User: How does a nanobody grip a site that mixes exposed hydrophobic side chains with charged groups and open backbone? This one is on a response regulator receiver domain protein from Bacteriovorax sp. BSW11_IV.

Target: MRQGPALMKKIYFIERDRFLREFYEGFGKKYGVECYTDDSGIESTYIIKDMAPDVISLDVKTAIEVGLDEMMNVLNEEVISQIPVVLIQNPDEDLPEVLAKRAKKVLVRPLAIERLIDDLLE

Starting nanobody: QVKLEESGGGLVQAGGSLRLSCAASGSLSSLRSVGWFRQAPGKEREFVADILIKYQYLYYADSVKGRFTIYRDNYKNTVYLQMNSLKPEDTAVYYCNAIDRVTGQNYWGQGTQVTVSS

Structure prediction before any mutation:
Amino acid sequence: MRQGPALMKKIYFIERDRFLREFYEGFGKKYGVECYTDDSGIESTYIIKDMAPDVISLDVKTAIEVGLDEMMNVLNEEVISQIPVVLIQNPDEDLPEVLAKRAKKVLVRPLAIERLIDDLLE
Amino acid sequence: QVKLEESGGGLVQAGGSLRLSCAASGSLSSLRSVGWFRQAPGKEREFVADILIKYQYLYYADSVKGRFTIYRDNYKNTVYLQMNSLKPEDTAVYYCNAIDRVTGQNYWGQGTQVTVSS
């Protein structure tokens, strides 16, 4: 019996690397979560609001490459600002303060995939 | 062509630990992934653990989660498999596998025997 959409956890990944987006999409079915991916997030405000994800997973390198001002405009939009953001970064990356203040927490690679889903949702 | 040399196998009592090493002949940065498979006598080879080198994501088979840890040492161009709380069912030949980042070619080591006695 399928649970309704409001009971299934939804994760919205913002990640510019195509391999990683495909990788994340493959995890959703395996771990019983609904995973969406987006290469920038910039033109996706309406999609994010409609989907109402439980958490936004934001790759720090992606946010910088897209543009921090543009990214923060999306993340601080009235409805989206209520959605927790978890940052994913590499150990040698600087973390912009504006992202750190908006985020619920920061996950630093290397990360075990089977723990990633739990760490994002907790 | 990348060569993989495994080491660290041996005989250990149940509950014990071993650390396997897979030394690559070149830089780990030339590899997409490095991981471990194992094969017990009369059984099919099964996946154990993998690390995506560029992306630094780790993946484990369900049977080893919480007991095995895969990690790397870029200075030595080596990937390790720390195996804790070993069980007799972990007995197998363990093979290092790497995938070339550019070509997707698989490289395999010769294998190292792990034997866990009760």
């Amino acid at each position: 019996m399928r649970q309704g959409p409001a009971l299934m956890k939804k994760i919205y990944f913002i990640e510019r690397d195509r391999f990683l987006r495909e990788f994340y999409e493959g995890f959703g079915k395996k771990y019983g979560v609904e995973c969406y991916t987006d290469d920038s997030g910039i033109e996706s405000t309406y999609i994010i609001k409609d989907m109402a994800p439980d958490v936004i997973s934001l790759d720090v390198k992606t946010a910088i490459e897209v543009g921090l001002d543009e990214m923060m405009n999306v993340l601080n939009e009235e409805v989206i600002s209520q959605i927790p953001v978890v940052l994913i970064q590499n150990p040698d990356e600087d973390l912009p303060e504006v992202l750190a203040k908006r985020a619920k927490k920061v996950l630093v690679r290397p990360l075990a995939i089977e723990r990633l889903i739990d760490d994002l949702l907790e | 062509q990348v060569k993989l040399e495994e080491s660290g196998g041996g005989l250990v009592q149940a509950g014990g630990s071993l650390r396997l090493s897979c030394a690559a002949s070149g830089s780990l940065s030339s590899l997409r992934s490095v991981g471990w498979f194992r094969q017990a006598p009369g059984k099919e080879r099964e996946f154990v653990a993998d690390i995506l080198i560029k992306y630094q994501y780790l993946y484990y088979a369900d049977s080893v989660k919480g007991r095995f840890t895969i990690y790397r040492d870029n200075y030595k161009n080596t990937v390790y498999l720390q195996m804790n709380s070993l069980k007799p069912e972990d007995t197998a030949v363990y093979y290092c596998n790497a995938i070339d980042r550019v070509t997707g070619q698989n490289y395999w080591g010769q294998g190292t025997q792990v034997t866990v006695s009760s």

Expert: It has to cover the greasy surface while giving buried polar groups partners. The starting design mainly uses CDR2, residues Tyr55 to Leu58, numbered sequentially rather than by an antibody scheme. All structures and outcomes here are computed, not measured.

User: What does lysine in place of the nanobody's Leu58 do?

Expert: The predicted effect is negative. Leu58 rests against the target's Pro110 and Leu111, and its backbone hydrogen-bonds to Leu111 and Ile113. The mutant has no reliable placement; a charge probably suits this nonpolar loop poorly.

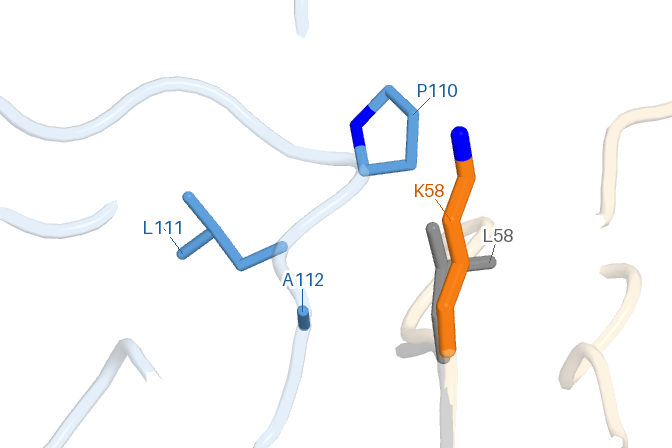
Lysine (orange) in place of Leu58 (gray), overlaid on the earlier pose beside target Pro110, Leu111 and Ala112 (blue). Only one of the repeated predictions is pictured each time, with dashes for its possible hydrogen bonds; the discussion ignores those that don't recur across predictions.

User: And phenylalanine in place of Tyr55, with glycine in place of Tyr59?

Expert: That mutant ranks worse, its pose uncertain. Tyr55 covers the target's Asp17, Phe19 and Leu20 and hydrogen-bonds to Asp17, while Tyr59 only grazes the target. Either the lost hydroxyl or glycine's flexibility could matter.

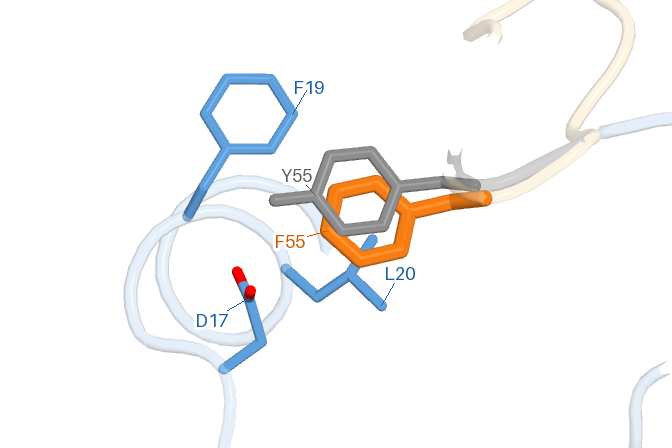
Phenylalanine in place of Tyr55, with target Asp17, Phe19 and Leu20.

User: What about glutamate in place of Lys54?

Expert: It strongly outperforms in silico and becomes the best design so far. The local contact doesn't explain this: lysine just brushes the target's Asp17, and glutamate puts a like charge nearby. Elsewhere, the nanobody's Arg32 gains target Phe19, and its Lys65 forms a salt bridge with target Glu114, so the interface may settle differently. However, its Asp62 also nears Glu114, and its Gln56 loses target Arg109.

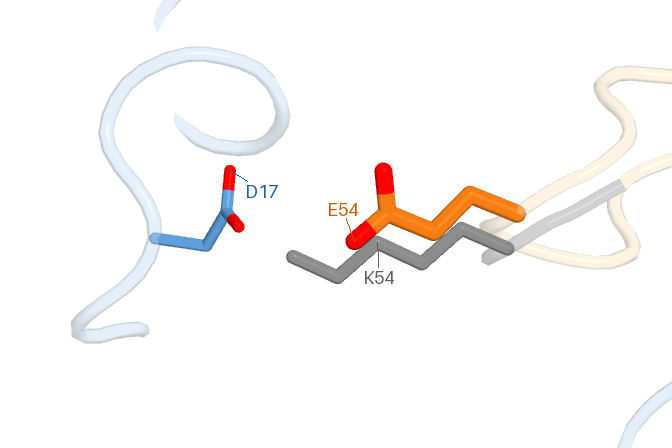
Glutamate in place of Lys54, with target Asp17.

User: Keeping that, glycine in place of Leu52 and phenylalanine in place of Tyr55?

Expert: The calculation strongly disfavors the pair and cannot place it with confidence. Glycine removes the side chain touching the target's Phe23, and phenylalanine cannot hydrogen-bond to its Asp17. Their effects can't be separated.

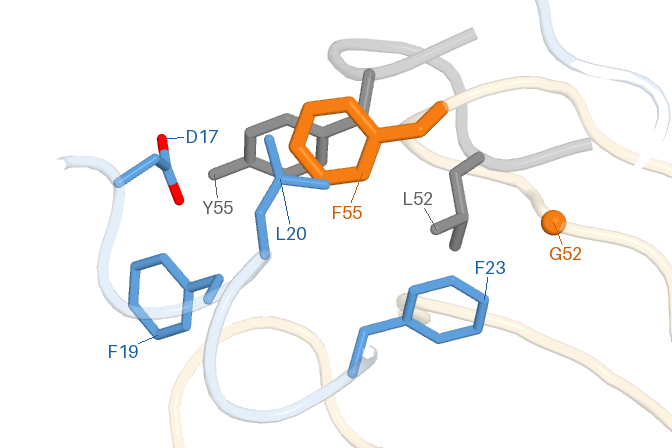
Glycine in place of Leu52 and phenylalanine in place of Tyr55, with target Asp17, Phe19, Leu20 and Phe23.

User: Lysine in place of Tyr55, and phenylalanine in place of Tyr57?

Expert: This is predicted to bind much more weakly, with no dependable pose. Tyr57 nestles among the target's Leu20, Phe23, Tyr24, Arg109, Leu111, Ile113 and Leu116, hydrogen-bonding to Tyr24 and Arg109. Losing its hydroxyl could hurt, as could trading the ring at 55 for a charge.

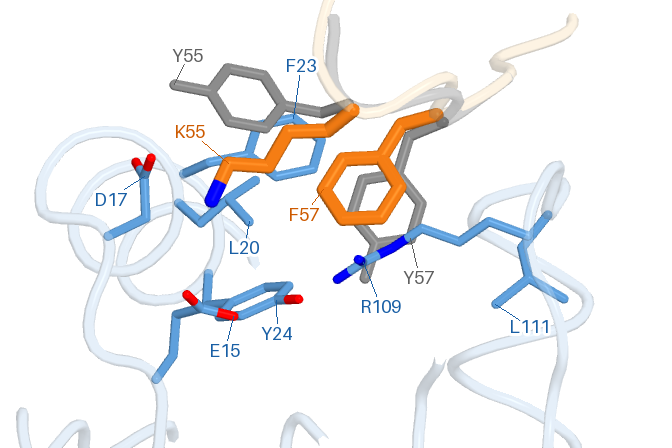
Lysine in place of Tyr55 and phenylalanine in place of Tyr57, overlaid on the earlier pose near target Asp17, Leu20, Tyr24 and Arg109.

User: Isoleucine in place of Leu52?

Expert: It underperforms in silico. Isoleucine keeps the target's Phe23 and adds Phe19, so the contacts don't account for the drop. Branching next to the backbone may fit less well.

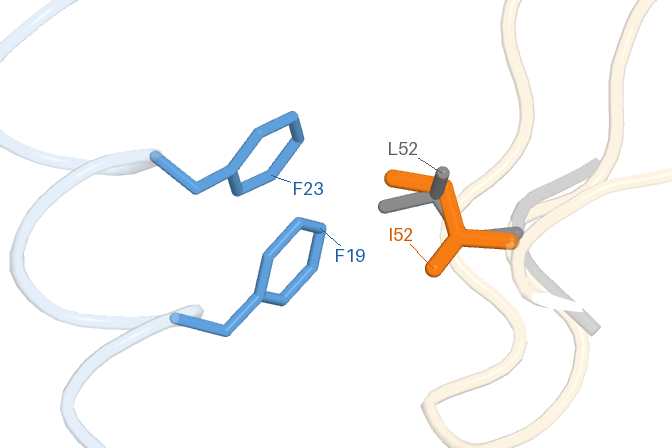
Isoleucine in place of Leu52, with target Phe19 and Phe23.

User: Leucine in place of Tyr59?

Expert: The calculation favors it, making it the best design so far. Tyrosine by now touches the target's Phe23 and Ile113, and leucine keeps both, while the nanobody's Tyr55 gains a backbone hydrogen bond to target Arg109. The smaller side chain may let CDR2 sit more snugly.

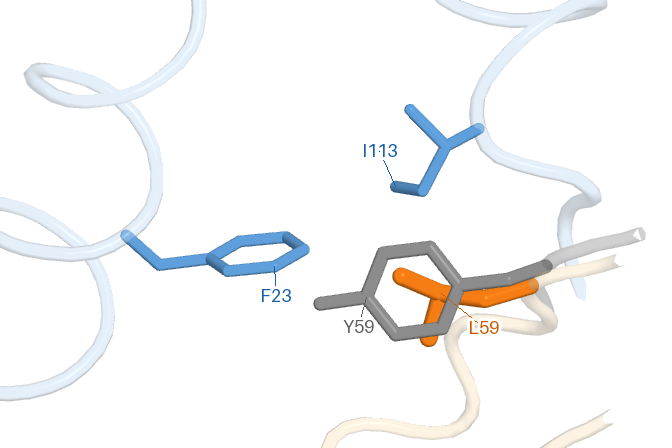
Leucine in place of Tyr59, with target Phe23 and Ile113.

User: On that design, phenylalanine in place of Tyr55 and glutamate in place of Asn106?

Expert: The predicted effect is positive, and both carry forward. Phe55 gives up the hydrogen bond to the target's Asp17 but keeps the other contacts, and the nanobody's Leu52 gains target Phe19. Position 106, in CDR3, makes no lasting contact before or after. The hydroxyl appears dispensable here, though neither mutation can take sole credit.

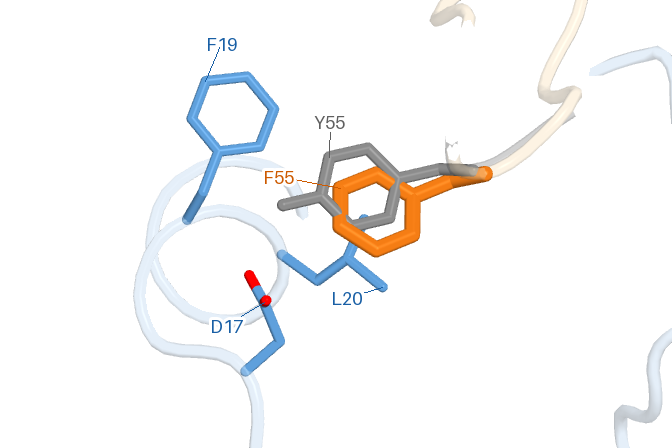
Phenylalanine in place of Tyr55, with target Asp17, Phe19 and Leu20.

User: Isoleucine in place of Arg32, in CDR1?

Expert: It ranks worse than the best design so far. Both residues touch the target's Phe19, and the nanobody's Glu54 no longer sits near target Asp17, so the contacts offer no clear cause. Arginine's reach or charge may help.

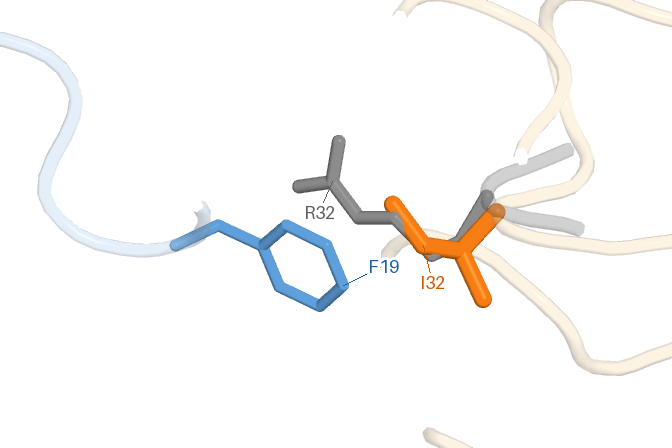
Isoleucine in place of Arg32, with target Phe19.

User: Valine in place of Leu58, with tyrosine in place of Leu59?

Expert: The predicted effect is strongly negative. Valine keeps the backbone hydrogen bonds and the target's Ala112 but loses side-chain contact with Pro110 and Leu111. Tyrosine holds target Ile113 but not Phe23, and the salt bridge to target Glu114 disappears. Backbone pairing alone seems insufficient.

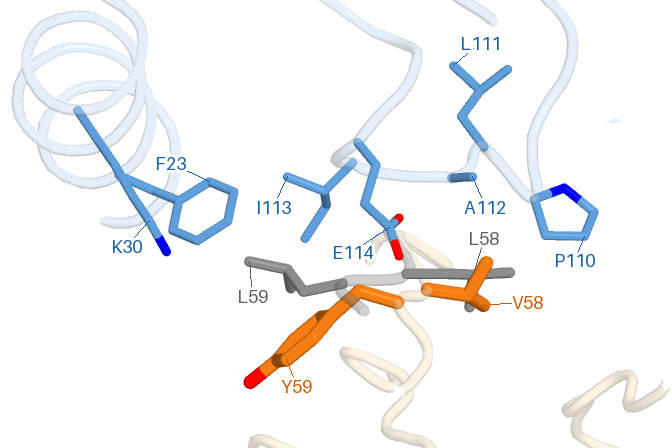
Valine in place of Leu58 and tyrosine in place of Leu59, with target Phe23 and Pro110 through Glu114.

User: Isoleucine in place of Tyr57?

Expert: That ranks far worse and has no trustworthy pose. Isoleucine is hydrophobic, but probably can't fill the ring's pocket, and it offers no hydroxyl to the target's Tyr24 and Arg109.

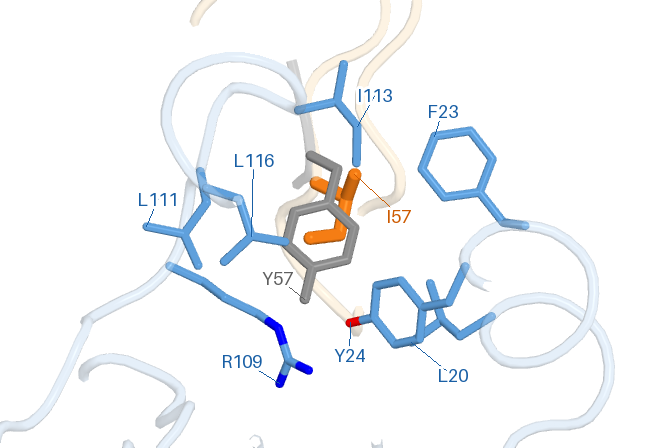
Isoleucine in place of Tyr57, with target Leu20, Phe23, Tyr24 and Arg109.

User: Tyrosine in place of Leu52?

Expert: It underperforms badly in silico. Tyrosine keeps the target's Phe23 but loses Phe19. The nanobody's Leu59 also comes off Phe23, although its Gln56 regains target Arg109. The larger ring may displace its neighbors.

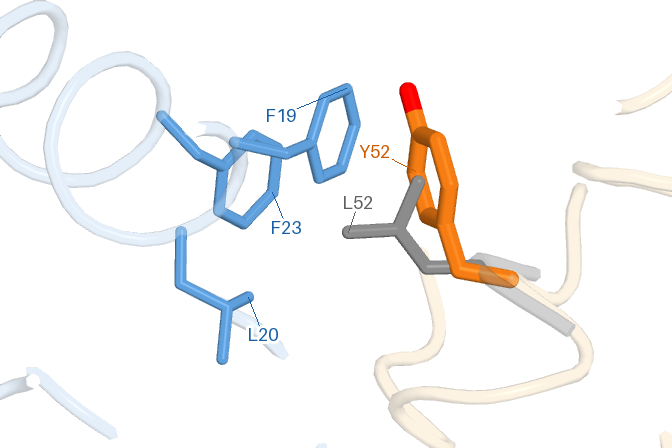
Tyrosine in place of Leu52, with target Phe19, Leu20 and Phe23.

User: Lysine in place of Leu52?

Expert: Predicted binding is much weaker, and the placement is unresolved. A charged tip is presumably a poor substitute for leucine against the target's Phe19 and Phe23.

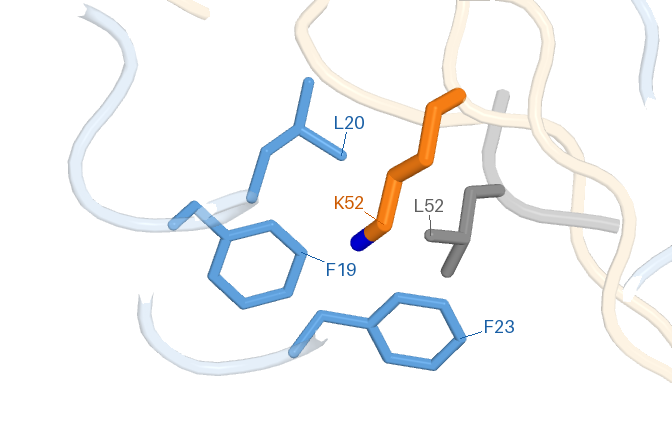
Lysine in place of Leu52, with target Phe19, Leu20 and Phe23.

User: Tryptophan in place of Leu58?

Expert: It is heavily disfavored by the calculation, which finds no convincing pose. Leucine lies along the target's Pro110, Leu111 and Ala112, where a bulky indole may disturb the backbone pairing.

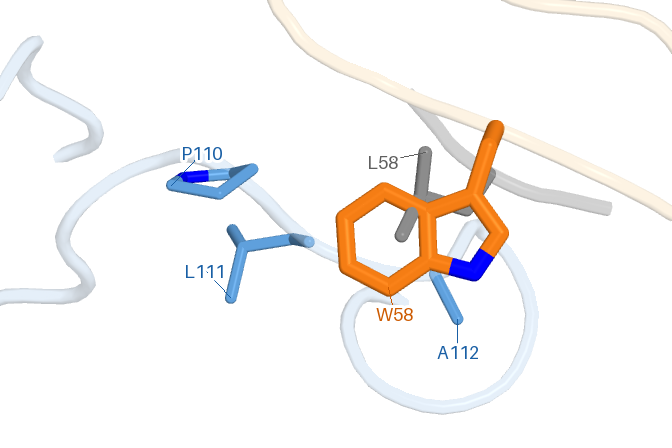
Tryptophan in place of Leu58, with target Pro110, Leu111 and Ala112.

User: Asparagine in place of Leu52, and leucine in place of Phe55?

Expert: Together they rank far worse, without a reliable pose. Both original residues cover the target's Phe19, so adding polarity at one and removing the ring at the other plausibly weakens a shared hydrophobic patch.

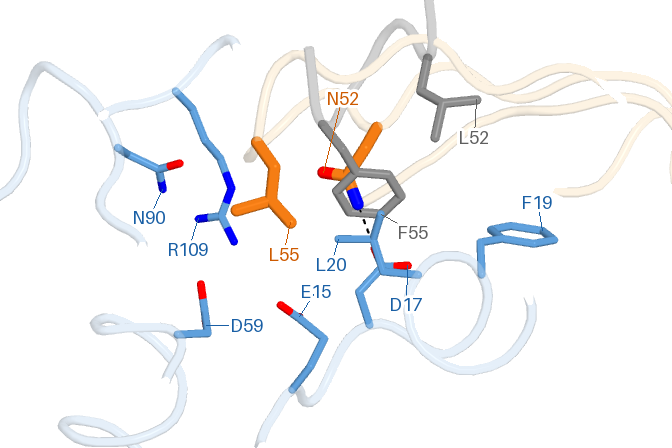
Asparagine in place of Leu52 and leucine in place of Phe55, with target Asp17, Phe19, Leu20 and Arg109.

User: Lysine in place of Tyr57?

Expert: The mutant is predicted to bind far more weakly, and its position is uncertain. In tyrosine's pocket, lysine would bury a positive charge near the target's Arg109, which is probably costly.

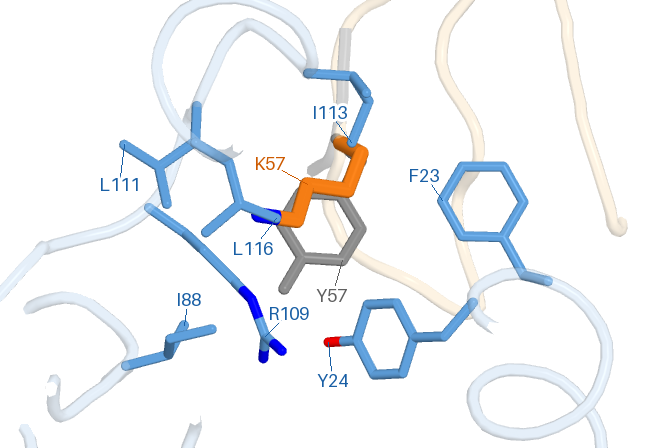
Lysine in place of Tyr57, overlaid on the earlier pose with target Phe23, Tyr24, Arg109 and Leu111.

User: Aspartate in place of Phe55, and alanine in place of Tyr57?

Expert: The predicted effect is large and negative, with no settled pose. Both rings over the target's Leu20 are gone. Alanine would leave the pocket mostly empty, and aspartate could repel target Asp17.

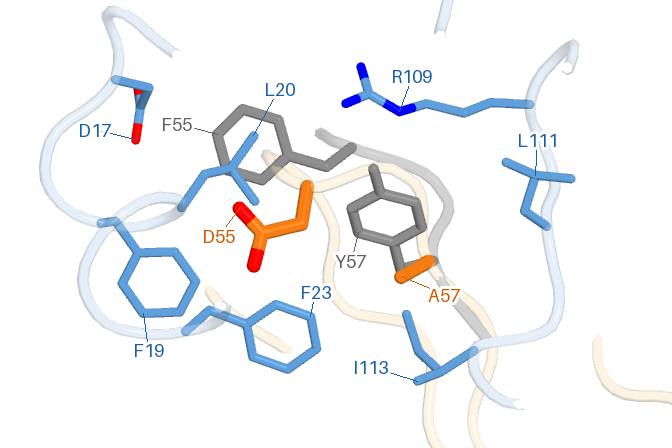
Aspartate in place of Phe55 and alanine in place of Tyr57, overlaid on the earlier pose with target Asp17, Phe19, Leu20 and Phe23.

User: Tryptophan in place of Phe55, and tyrosine in place of Leu58?

Expert: This pair strongly underperforms in silico and can't be placed reliably. Both side chains grow, one by the target's Phe19 and Leu20, the other by its Pro110 and Leu111. Crowding at either could be responsible.

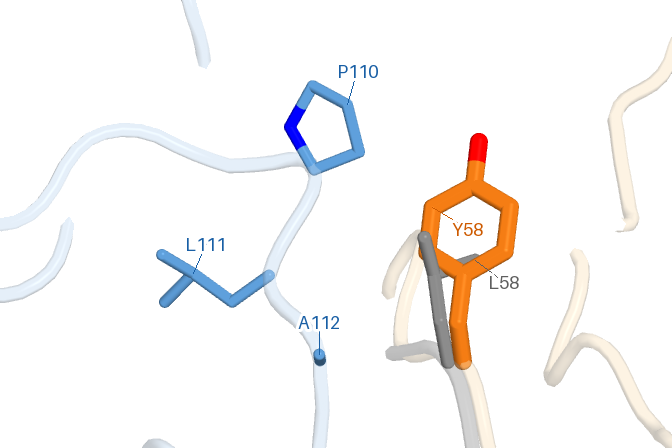
Tyrosine in place of Leu58, with target Pro110, Leu111 and Ala112.

User: Which design comes out best overall?

Expert: The one carrying Glu54, Phe55, Leu59 and Glu106. It ranks far better than the start, and its interface is predicted with confidence.

Final nanobody: QVKLEESGGGLVQAGGSLRLSCAASGSLSSLRSVGWFRQAPGKEREFVADILIEFQYLLYADSVKGRFTIYRDNYKNTVYLQMNSLKPEDTAVYYCNAIDRVTGQEYWGQGTQVTVSS

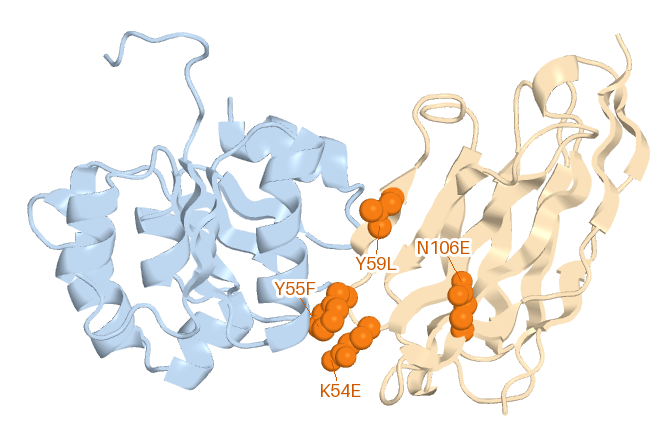
The final complex, with the target pale blue, the nanobody pale orange and side chains that differ from the start as orange spheres.

User: So what does this target want from a binder?

Expert: The predictions favor a closely fitted, largely hydrophobic CDR2. The binder's Tyr57 is central, filling a pocket and hydrogen-bonding to target Tyr24 and Arg109. On either side, binder Gln56 and Leu58 pair their backbone with the target's Leu111 to Ile113 stretch. Leucine is favored at binder positions 52, 58 and 59, with a phenyl ring at 55 over target Phe19 and Leu20.

Around that core, the calculation prefers glutamate to lysine at binder position 54 and arginine to isoleucine at 32, for unclear reasons, while binder Lys65 pairs with target Glu114. It disfavors charge at 52, 57 or 58, bulky rings at 52 or 58, and giving up the tyrosine at 57.